# Redesigning a minibinder for a Fodinibius TetR regulator

The target is a TetR family transcriptional regulator from Fodinibius, possibly just one domain of it.

Target sequence: MTDKNTDKRTDLLLATLNLVSNRGFHNAPMAKIAQIADVSAGTIYNYFSNKQDLVDSLYLYVKEQFTSAAFRDYDQKMAVKEGMQIIWFNMIEYKMSNQKQANFLSQCENSQIISEGVRERGLQHLQPLLELWKRGQEEGYIRDVSPYLLYAYAVYPLSFFVAVEKRDEFHLTQEMQEHSFEMVWSAISST

Starting binder: SDYSGLSFKELMKLIAEAIMNEDEEEFAKLIEALIVFLIKNGGKLSKQQQAQAMDNIEDYLNQ

Folding the sequences together gives this model.
């Protein structure tokens, strides 16, 4: 049996992603989202409590897809730098291949679009990275600083690379990505 | 002012049409009518209807 509620819920999420990515959160009224998903404006409320719930749900949906990609082929027993390198290259590969999703995550993380509790739940999807950083700190490879600083230097700049690629201002070659990773490692490493 | 006889469903339909037509003047008038409707009838609305009304008001305020 097909799960029609799951299918329509996903349609609403994807419609929201398309509209928010092109126009920003404040220019994405529920009536336009409903039109794109081919439902009445009132029908949205069968699936989501309000617009905030819809956007929060979309954030968690995209964040789960991103983190699943980020940890592909990662083994928690890898050397710290090796694990960081695999995760980092998986992250930029995802963001370059899914620029709409990457832009949406950036909007949510750079503003107060998503609710406070949802931001914390999104951070929990990164738990394997947080554990790698903690192990790296304990083993003396990673600076003993807040995970917010580690994120700011290692992960946050990926959004900039996506933005300049999207605008055709700069093409980040594989060689440049390798240089960028070594710059990131230099910033976060203890040595 | 001529919106005083509309049901909630009718009012939501007109708001959706104003949004889709990008008719900002009509949207503003309909939001005013929605506020009046909520003052008179808000306690009779379902939780879902209240959420829809609030989302439309917030969309107007954030444009």
């Amino acid at each position: 049996m097909t799960d029609k509620n799951t299918d329509k819920r996903t349609d609403l999420l994807l419609a929201t992603l398309n509209l928010v990515s092109n126009r920003g959160f404040h220019n994405a009224p529920m009536a336009k989202i409903a039109q794109i998903a081919d439902v009445s404006a009132g029908t949205i409320y069968n699936y989501f409590s309000n617009k905030q719930d819809l956007v929060d749900s979309l954030y968690l949906y995209v964040k789960e897809q991103f983190t699943s990609a980020a940890f592909r082929d990662y083994d928690q027993k890898m050397a710290v730098k090796e694990g960081m390198q695999i995760i980092w290259f998986n992250m930029i590969e995802y963001k370059m291949s899914n620029q709409k999703q990457a832009n949406f995550l950036s909007q949510c993380e750079n503003s107060q679009i998503i609710s406070e509790g949802v931001r914390e739940r999104g951070l929990q999807h990164l738990q394997p990275l947080l554990e790698l950083w903690k192990r790296g700190q304990e083993e003396g490879y990673i600076r003993d600083v807040s995970p917010y600083l580690l994120y700011a230097y290692a992960v946050y700049p990926l959004s900039f690379f996506v933005a300049v690629e999207k605008r055709d201002e700069f093409h980040l070659t594989q060689e440049m990505q390798e240089h960028s990773f070594e710059m990131v490692w230099s910033a976060i490493s203890s040595t | 002012s001529d919106y005083s006889g509309l049901s909630f469903k009718e009012l939501m339909k007109l708001i959706a049409e104003a949004i889709m037509n990008e008719d900002e003047e009509e949207f503003a008038k309909l939001i005013e009518a929605l506020i009046v409707f909520l003052i008179k009838n808000g306690g009779k609305l379902s939780k879902q209807q209240q959420a829809q009304a609030m989302d439309n008001i917030e969309d107007y305020l954030n444009q």

All structures and binding outcomes described here are computed, not measured.

1. What does E22→F + Q48→R + A51→G + Q52→Y do to the starting binder? It is predicted to impair binding severely. In the starting design, Q48, A51 and Q52 of the binder's third helix surround target Y45, and Q48 hydrogen-bonds to that tyrosine's backbone and to target N46. Loop residue E22 only grazes target K32. The model cannot place the mutant reliably, perhaps because so much of the pocket for Y45 changes at once.

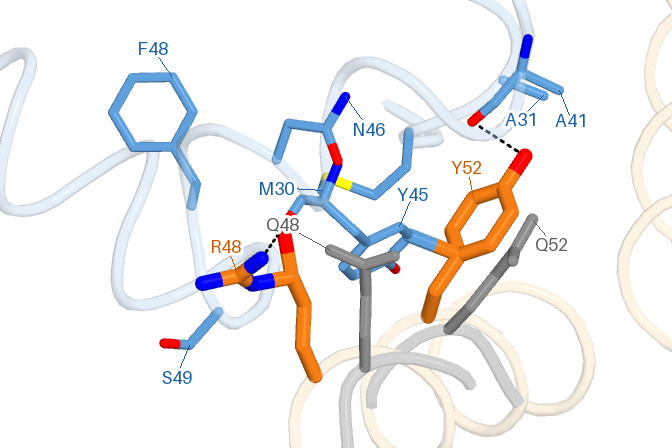
Q52→Y and Q48→R near target Y45 and N46, with old side chains gray, new ones orange and target residues blue. Only one of the repeated predictions is pictured each time, with dashes for its possible hydrogen bonds; the discussion ignores those that don't recur across predictions.

2. How does I19→V + A51→V + Q52→L + D55→Q fare? It is a far poorer predicted binder, with no dependable pose. The binder's I19, in the first helix, rests on target P29, A31 and K32. Its D55, in the third, hydrogen-bonds to target Y45 and the backbone of target K51. Glutamine is longer and uncharged, so it may miss those bonds, though any of the mutations could contribute.

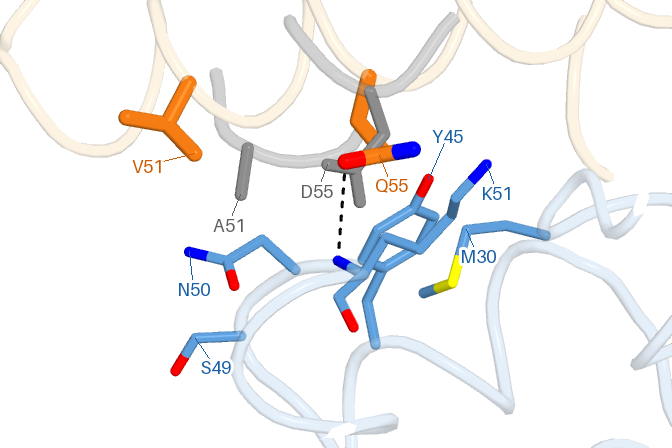
D55→Q and A51→V beside target Y45, N50 and K51.

3. What about M20→W + E22→D + A51→D + D55→E? By the model, this design is much less likely to bind, and its placement is uncertain. The binder's M20 lies against target K32 and Q35, where tryptophan may be too bulky. Aspartate puts a charge where A51 met the target's Y45 ring, while glutamate keeps the charge of D55 but extends it by a carbon.

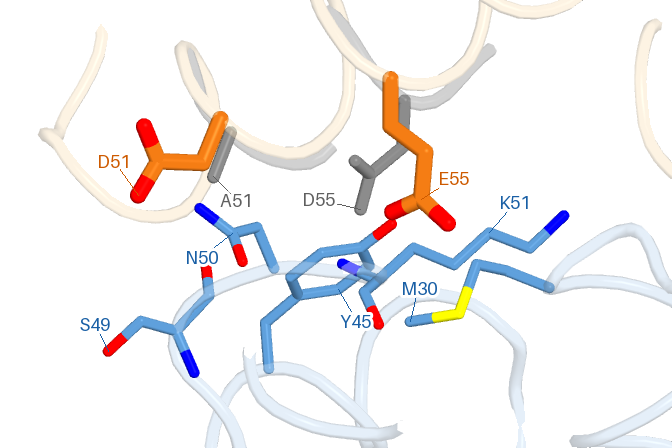
D55→E and A51→D overlaid on the earlier pose, near target Y45, N50 and K51.

4. Does I35→K + Q52→Y help? The pair is inferior by the score and yields no trustworthy complex. The binder's I35, in the second helix, makes no lasting target contact, whereas Q52 leans on target Y45. Aromatic rings often stack well, but only with suitable room and geometry, which this site may lack.

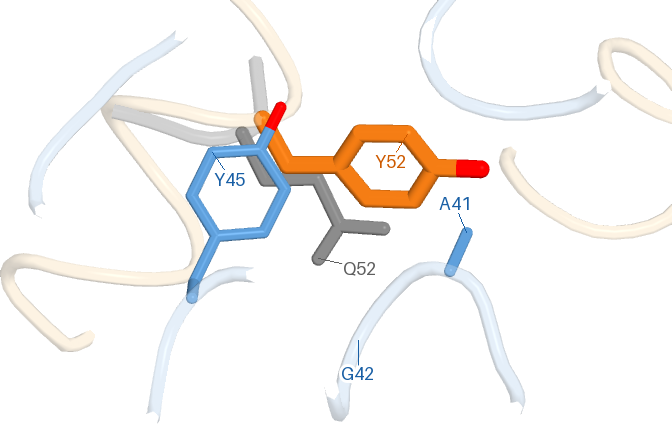
Q52→Y near target A41, G42 and Y45.

5. Where does A16→G + Q52→F + D55→S + D59→S lead? To a poorer predicted binder without a settled pose. The binder's D59 touches target P29 and forms a salt bridge with target K51. Serines at 55 and 59 are short and neutral, leaving that lysine without either acid. Glycine may also loosen the first helix, where A16 just brushes target A31.

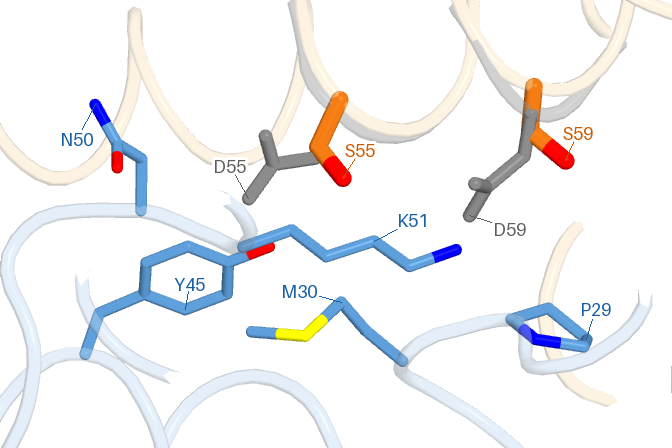
D55→S and D59→S overlaid on the earlier pose, near target P29, Y45 and K51.

6. Is E22→K + Q52→D + D55→L + N62→K an improvement? No, it is far inferior by the score. Leucine resembles the binder's D55 in shape but cannot accept its hydrogen bonds. The new lysines bring positive charge near target K32 and, where N62 sat, target H26. These are possible causes only, since the model finds no convincing arrangement.

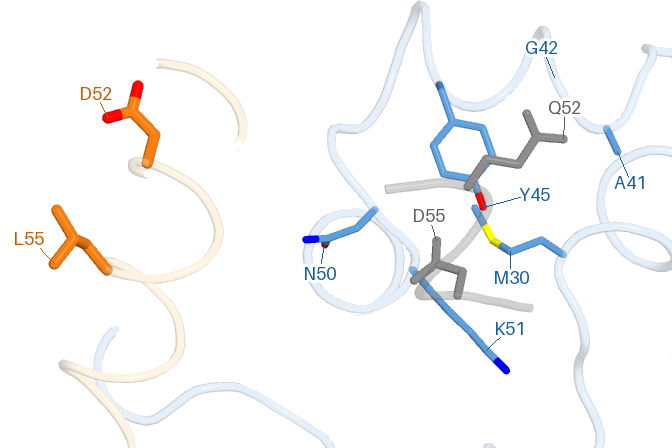
D55→L and Q52→D overlaid on the earlier pose, near target G42, Y45 and K51.

7. What follows from Q48→L + A51→E + D55→R + D59→I? Binding is predicted to suffer badly, and the pose is unresolved. Leucine cannot make the side-chain hydrogen bonds of the binder's Q48, and isoleucine cannot make the salt bridge of D59. Arginine at 55 also puts a positive charge next to target K51, where repulsion is plausible.

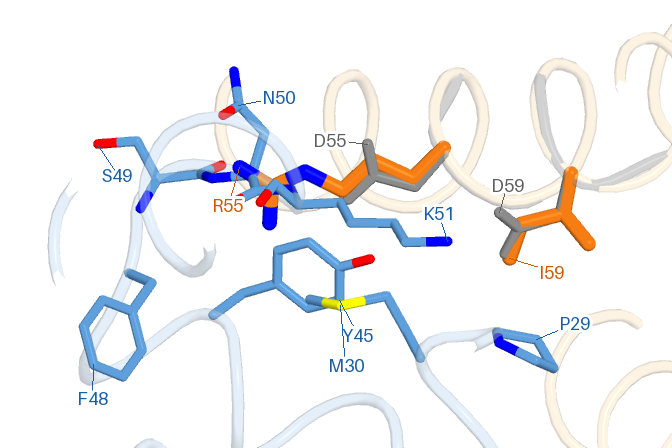
D55→R and D59→I overlaid on the earlier pose, near target P29, Y45 and K51.

8. And D55→L + D59→E? This design is much less likely to bind, by the model, and has no reliable placement. Only the binder's aspartates facing target K51 change, one losing its polar group and the other growing longer. That points to this site as sensitive, without showing which mutation matters more.

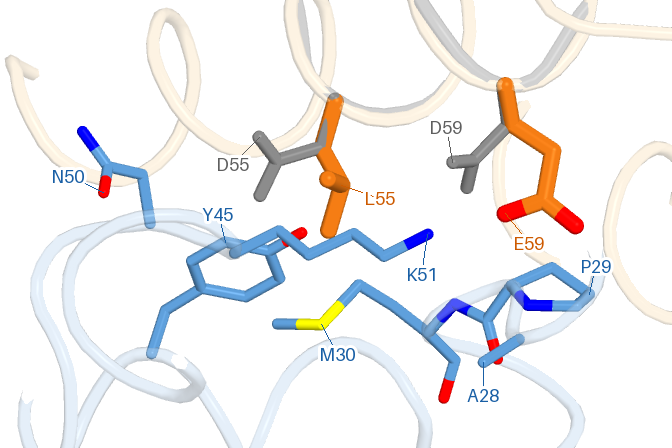
D55→L and D59→E overlaid on the earlier pose, near target P29, M30 and K51.

9. How does M20→L + E26→A compare? It is a better predicted binder and replaces the starting design as the incumbent. The binder's L20 keeps methionine's contacts with target K32 and Q35 and adds target A31. A compact, branched side chain may fit this patch more snugly. Binder position 26, in the second helix, has no stable contact before or after, but helix-friendly alanine could help indirectly.

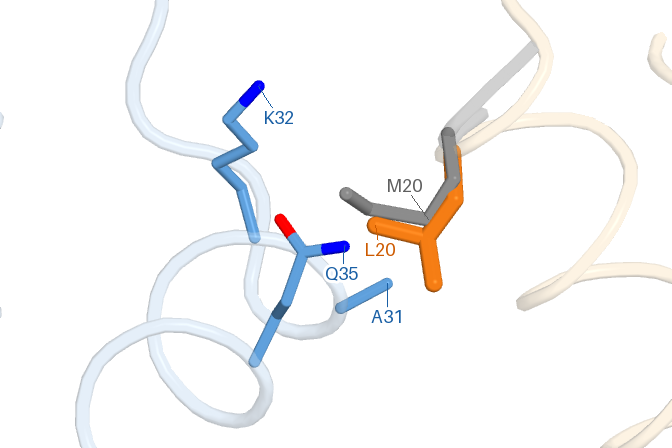
M20→L beside target A31, K32 and Q35.

10. What happens with A16→D + L34→T + I35→K + E58→D? The set is predicted to improve binding, so it is carried forward. The binder's D16 settles against target A31, which alanine only brushed, and I19 picks up contact with target K32, although Q48 loses its hydrogen bond to target N46. The other mutated positions have no regular target contact, and the credit cannot be divided. Finding I35→K tolerated here does cast suspicion on Q52→Y in design 4.

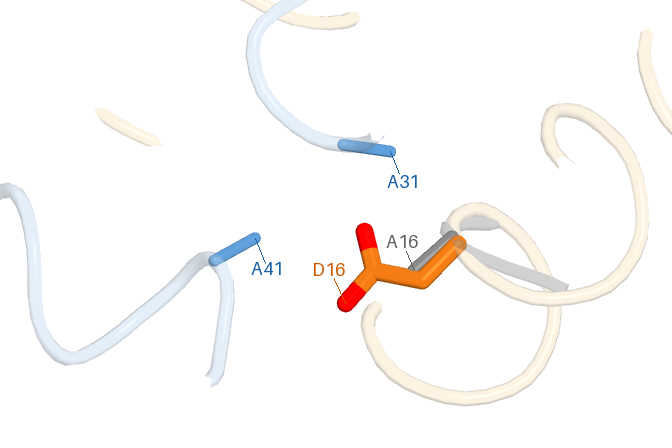
A16→D near target A31 and A41.

11. Can the new incumbent take Q52→Y + D55→L? The result is far inferior by the score, with no credible pose. Both binder residues touch target Y45, and D55 also lies against target N50 and K51. Enlarging one while stripping the hydrogen-bonding group from the other probably disrupts the fit around the tyrosine.

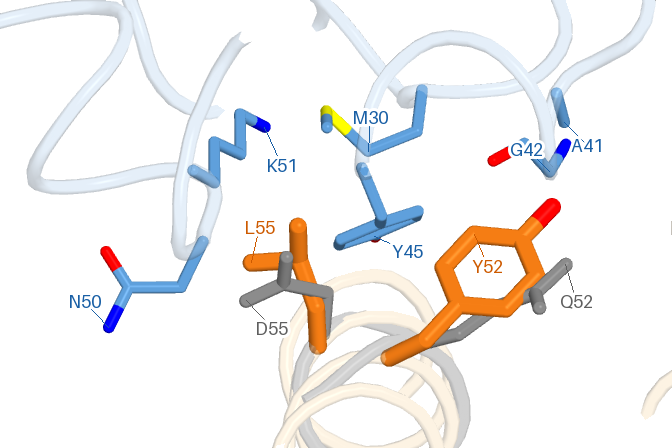
D55→L and Q52→Y overlaid on the earlier pose, near target G42, Y45 and K51.

12. What does A51→V + D59→E bring? A much poorer predicted binder, which the model cannot dock with confidence. In the incumbent, A51 touches target Y45, while D59 both pairs with target K51 and hydrogen-bonds to the backbone of target M30. These mutations look conservative, but each adds size where the spacing may be tight.

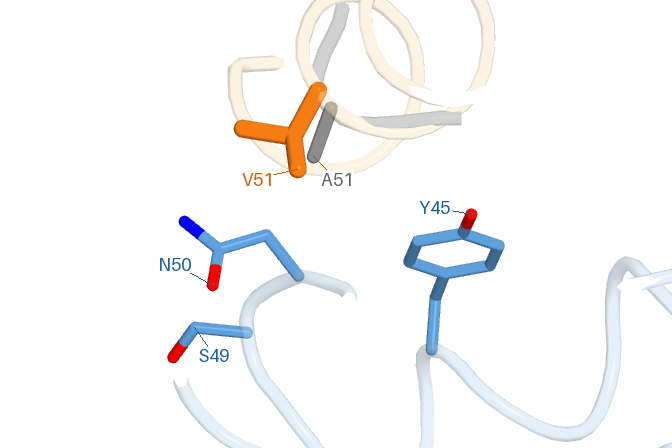
A51→V overlaid on the earlier pose, near target Y45, S49 and N50.

13. How about I19→R + L20→A + A51→L + Q52→L? The model rates it far less likely to bind and leaves its position in doubt. The binder's I19 and L20 cover the target patch around A31 and K32. Arginine brings a like charge toward that lysine, and alanine gives up most of leucine's surface. The new leucines may also crowd target Y45.

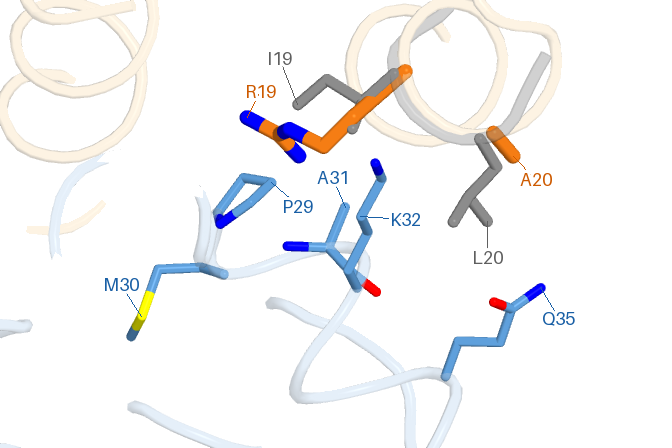
I19→R and L20→A overlaid on the earlier pose, near target P29, A31, K32 and Q35.

14. What is the effect of D16→N + L20→W + Q52→W + D55→W? It is predicted to impair binding greatly, and no firm pose emerges. Tryptophan offers plenty of surface to bury, but the binder's contacts with target K32, Q35 and Y45 may leave no room for it. The carboxylate of D55 disappears too, as does the charge of D16 beside target A31.

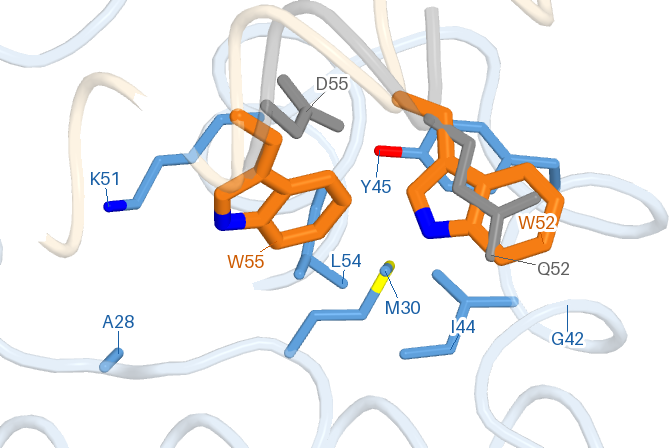
D55→W and Q52→W near target M30, G42, Y45 and K51.

15. Does F27→W + N41→E + M54→Q + L61→E make a difference? Yes, it is superior by the score and becomes the incumbent. Binder positions 27 and 41 lie in the second helix and 54 and 61 in the third. None touches the target consistently before or after, so contacts do not explain the gain. An effect on the binder's own fold or overall charge is possible.

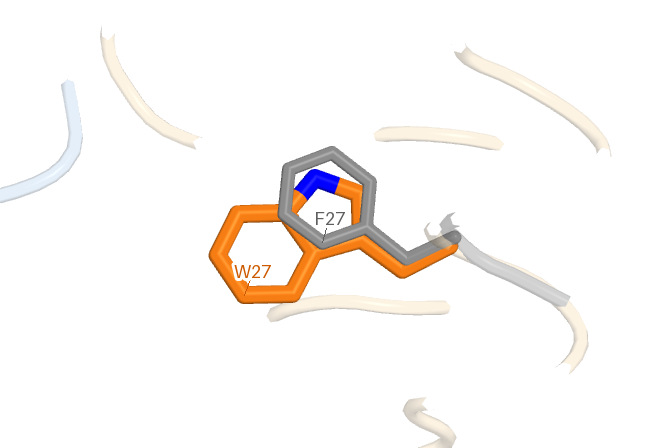
F27→W, with no target residue close enough to be drawn.

16. Where does L20→F + D55→S + D59→S + Q63→L land? Far below the incumbent as a predicted binder, and without a dependable pose. As in design 5, the serines remove the binder's acids beside target K51. Phenylalanine also adds bulk against target A31, K32 and Q35. The terminal Q63 only skims target H26, making it a weaker suspect.

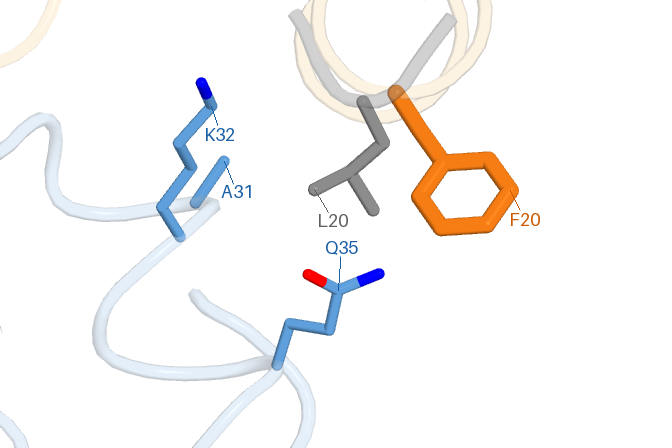
L20→F overlaid on the earlier pose, near target A31, K32 and Q35.

17. What comes of D16→S + Q48→K + D55→N + D59→E? It is far inferior by the score. The binder's N55 keeps the hydrogen bonds to target Y45 and the K51 backbone but no longer nestles against target N50 and K51. E59 still reaches target P29 and M30, yet the salt bridge is gone. K48 retains the bond to target N46, which the incumbent has regained, but loses the one to the Y45 backbone.  S16 barely reaches the target, and the binder's I19 and A51 slip off target K32 and Y45, respectively. Keeping some hydrogen bonds appears insufficient when charge pairing and close fit erode.

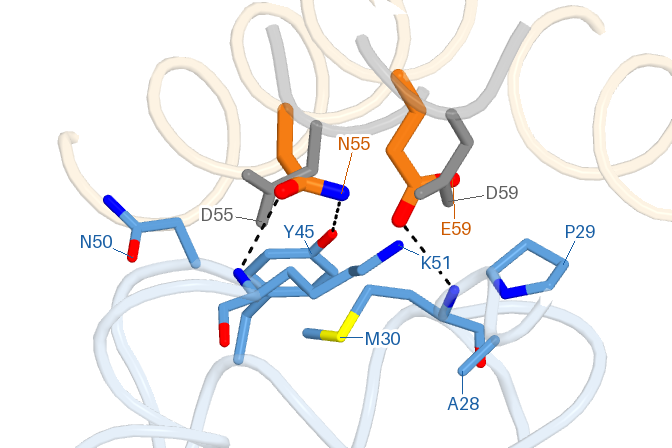
D55→N and D59→E near target P29, M30, Y45 and K51.

18. How does D16→N + I19→V + D55→E + N62→H perform? By the model, it is much less likely to bind, and its pose is uncertain. Valine shortens the binder's reach toward target P29, A31 and K32, and histidine alters its contact with target H26. Glutamate again keeps the charge at binder position 55, hinting that length matters there too, though the mutation is not tested alone.

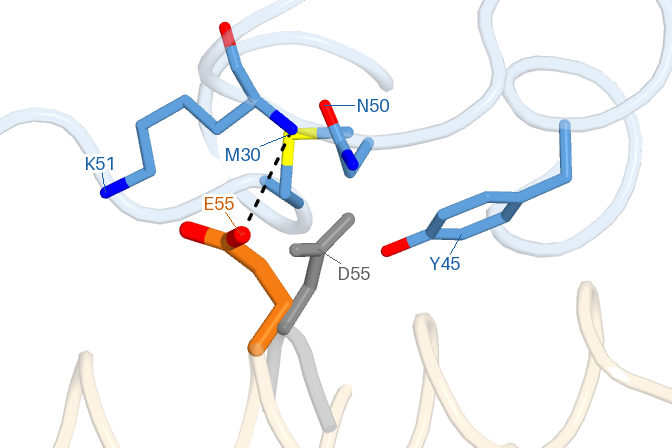
D55→E near target M30, Y45, N50 and K51.

The best design overall is design 15, which also carries the mutations of designs 9 and 10. It is a far better predicted binder than the start, with a confidently modelled interface.

Final binder: SDYSGLSFKELMKLIDEAILNEDEEAWAKLIEATKVFLIKEGGKLSKQQQAQAQDNIDDYENQ

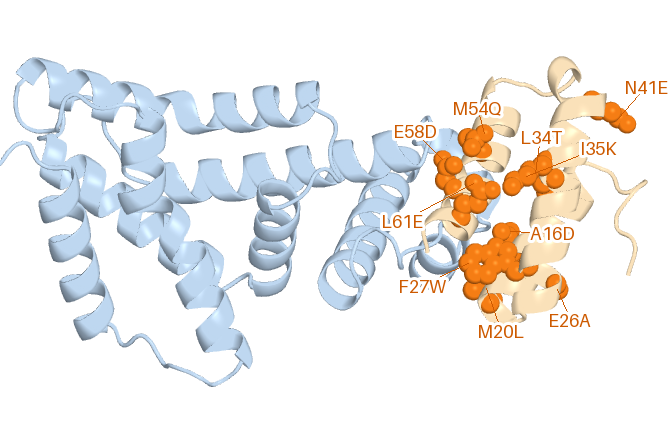
The final complex, with the target pale blue, the binder pale orange and side chains that differ from the start as orange spheres.

So what does this target want? The predictions favor short acidic side chains at binder positions 55 and 59. D55 hydrogen-bonds to target Y45 and the K51 backbone, while D59 bonds to the M30 backbone and pairs with the charge of K51. Around target Y45, they favor a small A51 and the polar Q48 and Q52, with Q48 also reaching target N46. On the binder's first helix, medium-sized aliphatic I19 and L20 cover the target's P29, A31, K32 and Q35, with D16 alongside. The binder's N62 rests on target H26.

The predictions disfavor lengthening or neutralizing the binder's D55 and D59, placing aromatics at 20 or 52, and changing the size of A51. Because mutations always come in groups, these are patterns rather than verdicts on single residues. Every predicted gain leaves the third helix's contact residues intact, changing only the first helix's contacts or positions away from the target.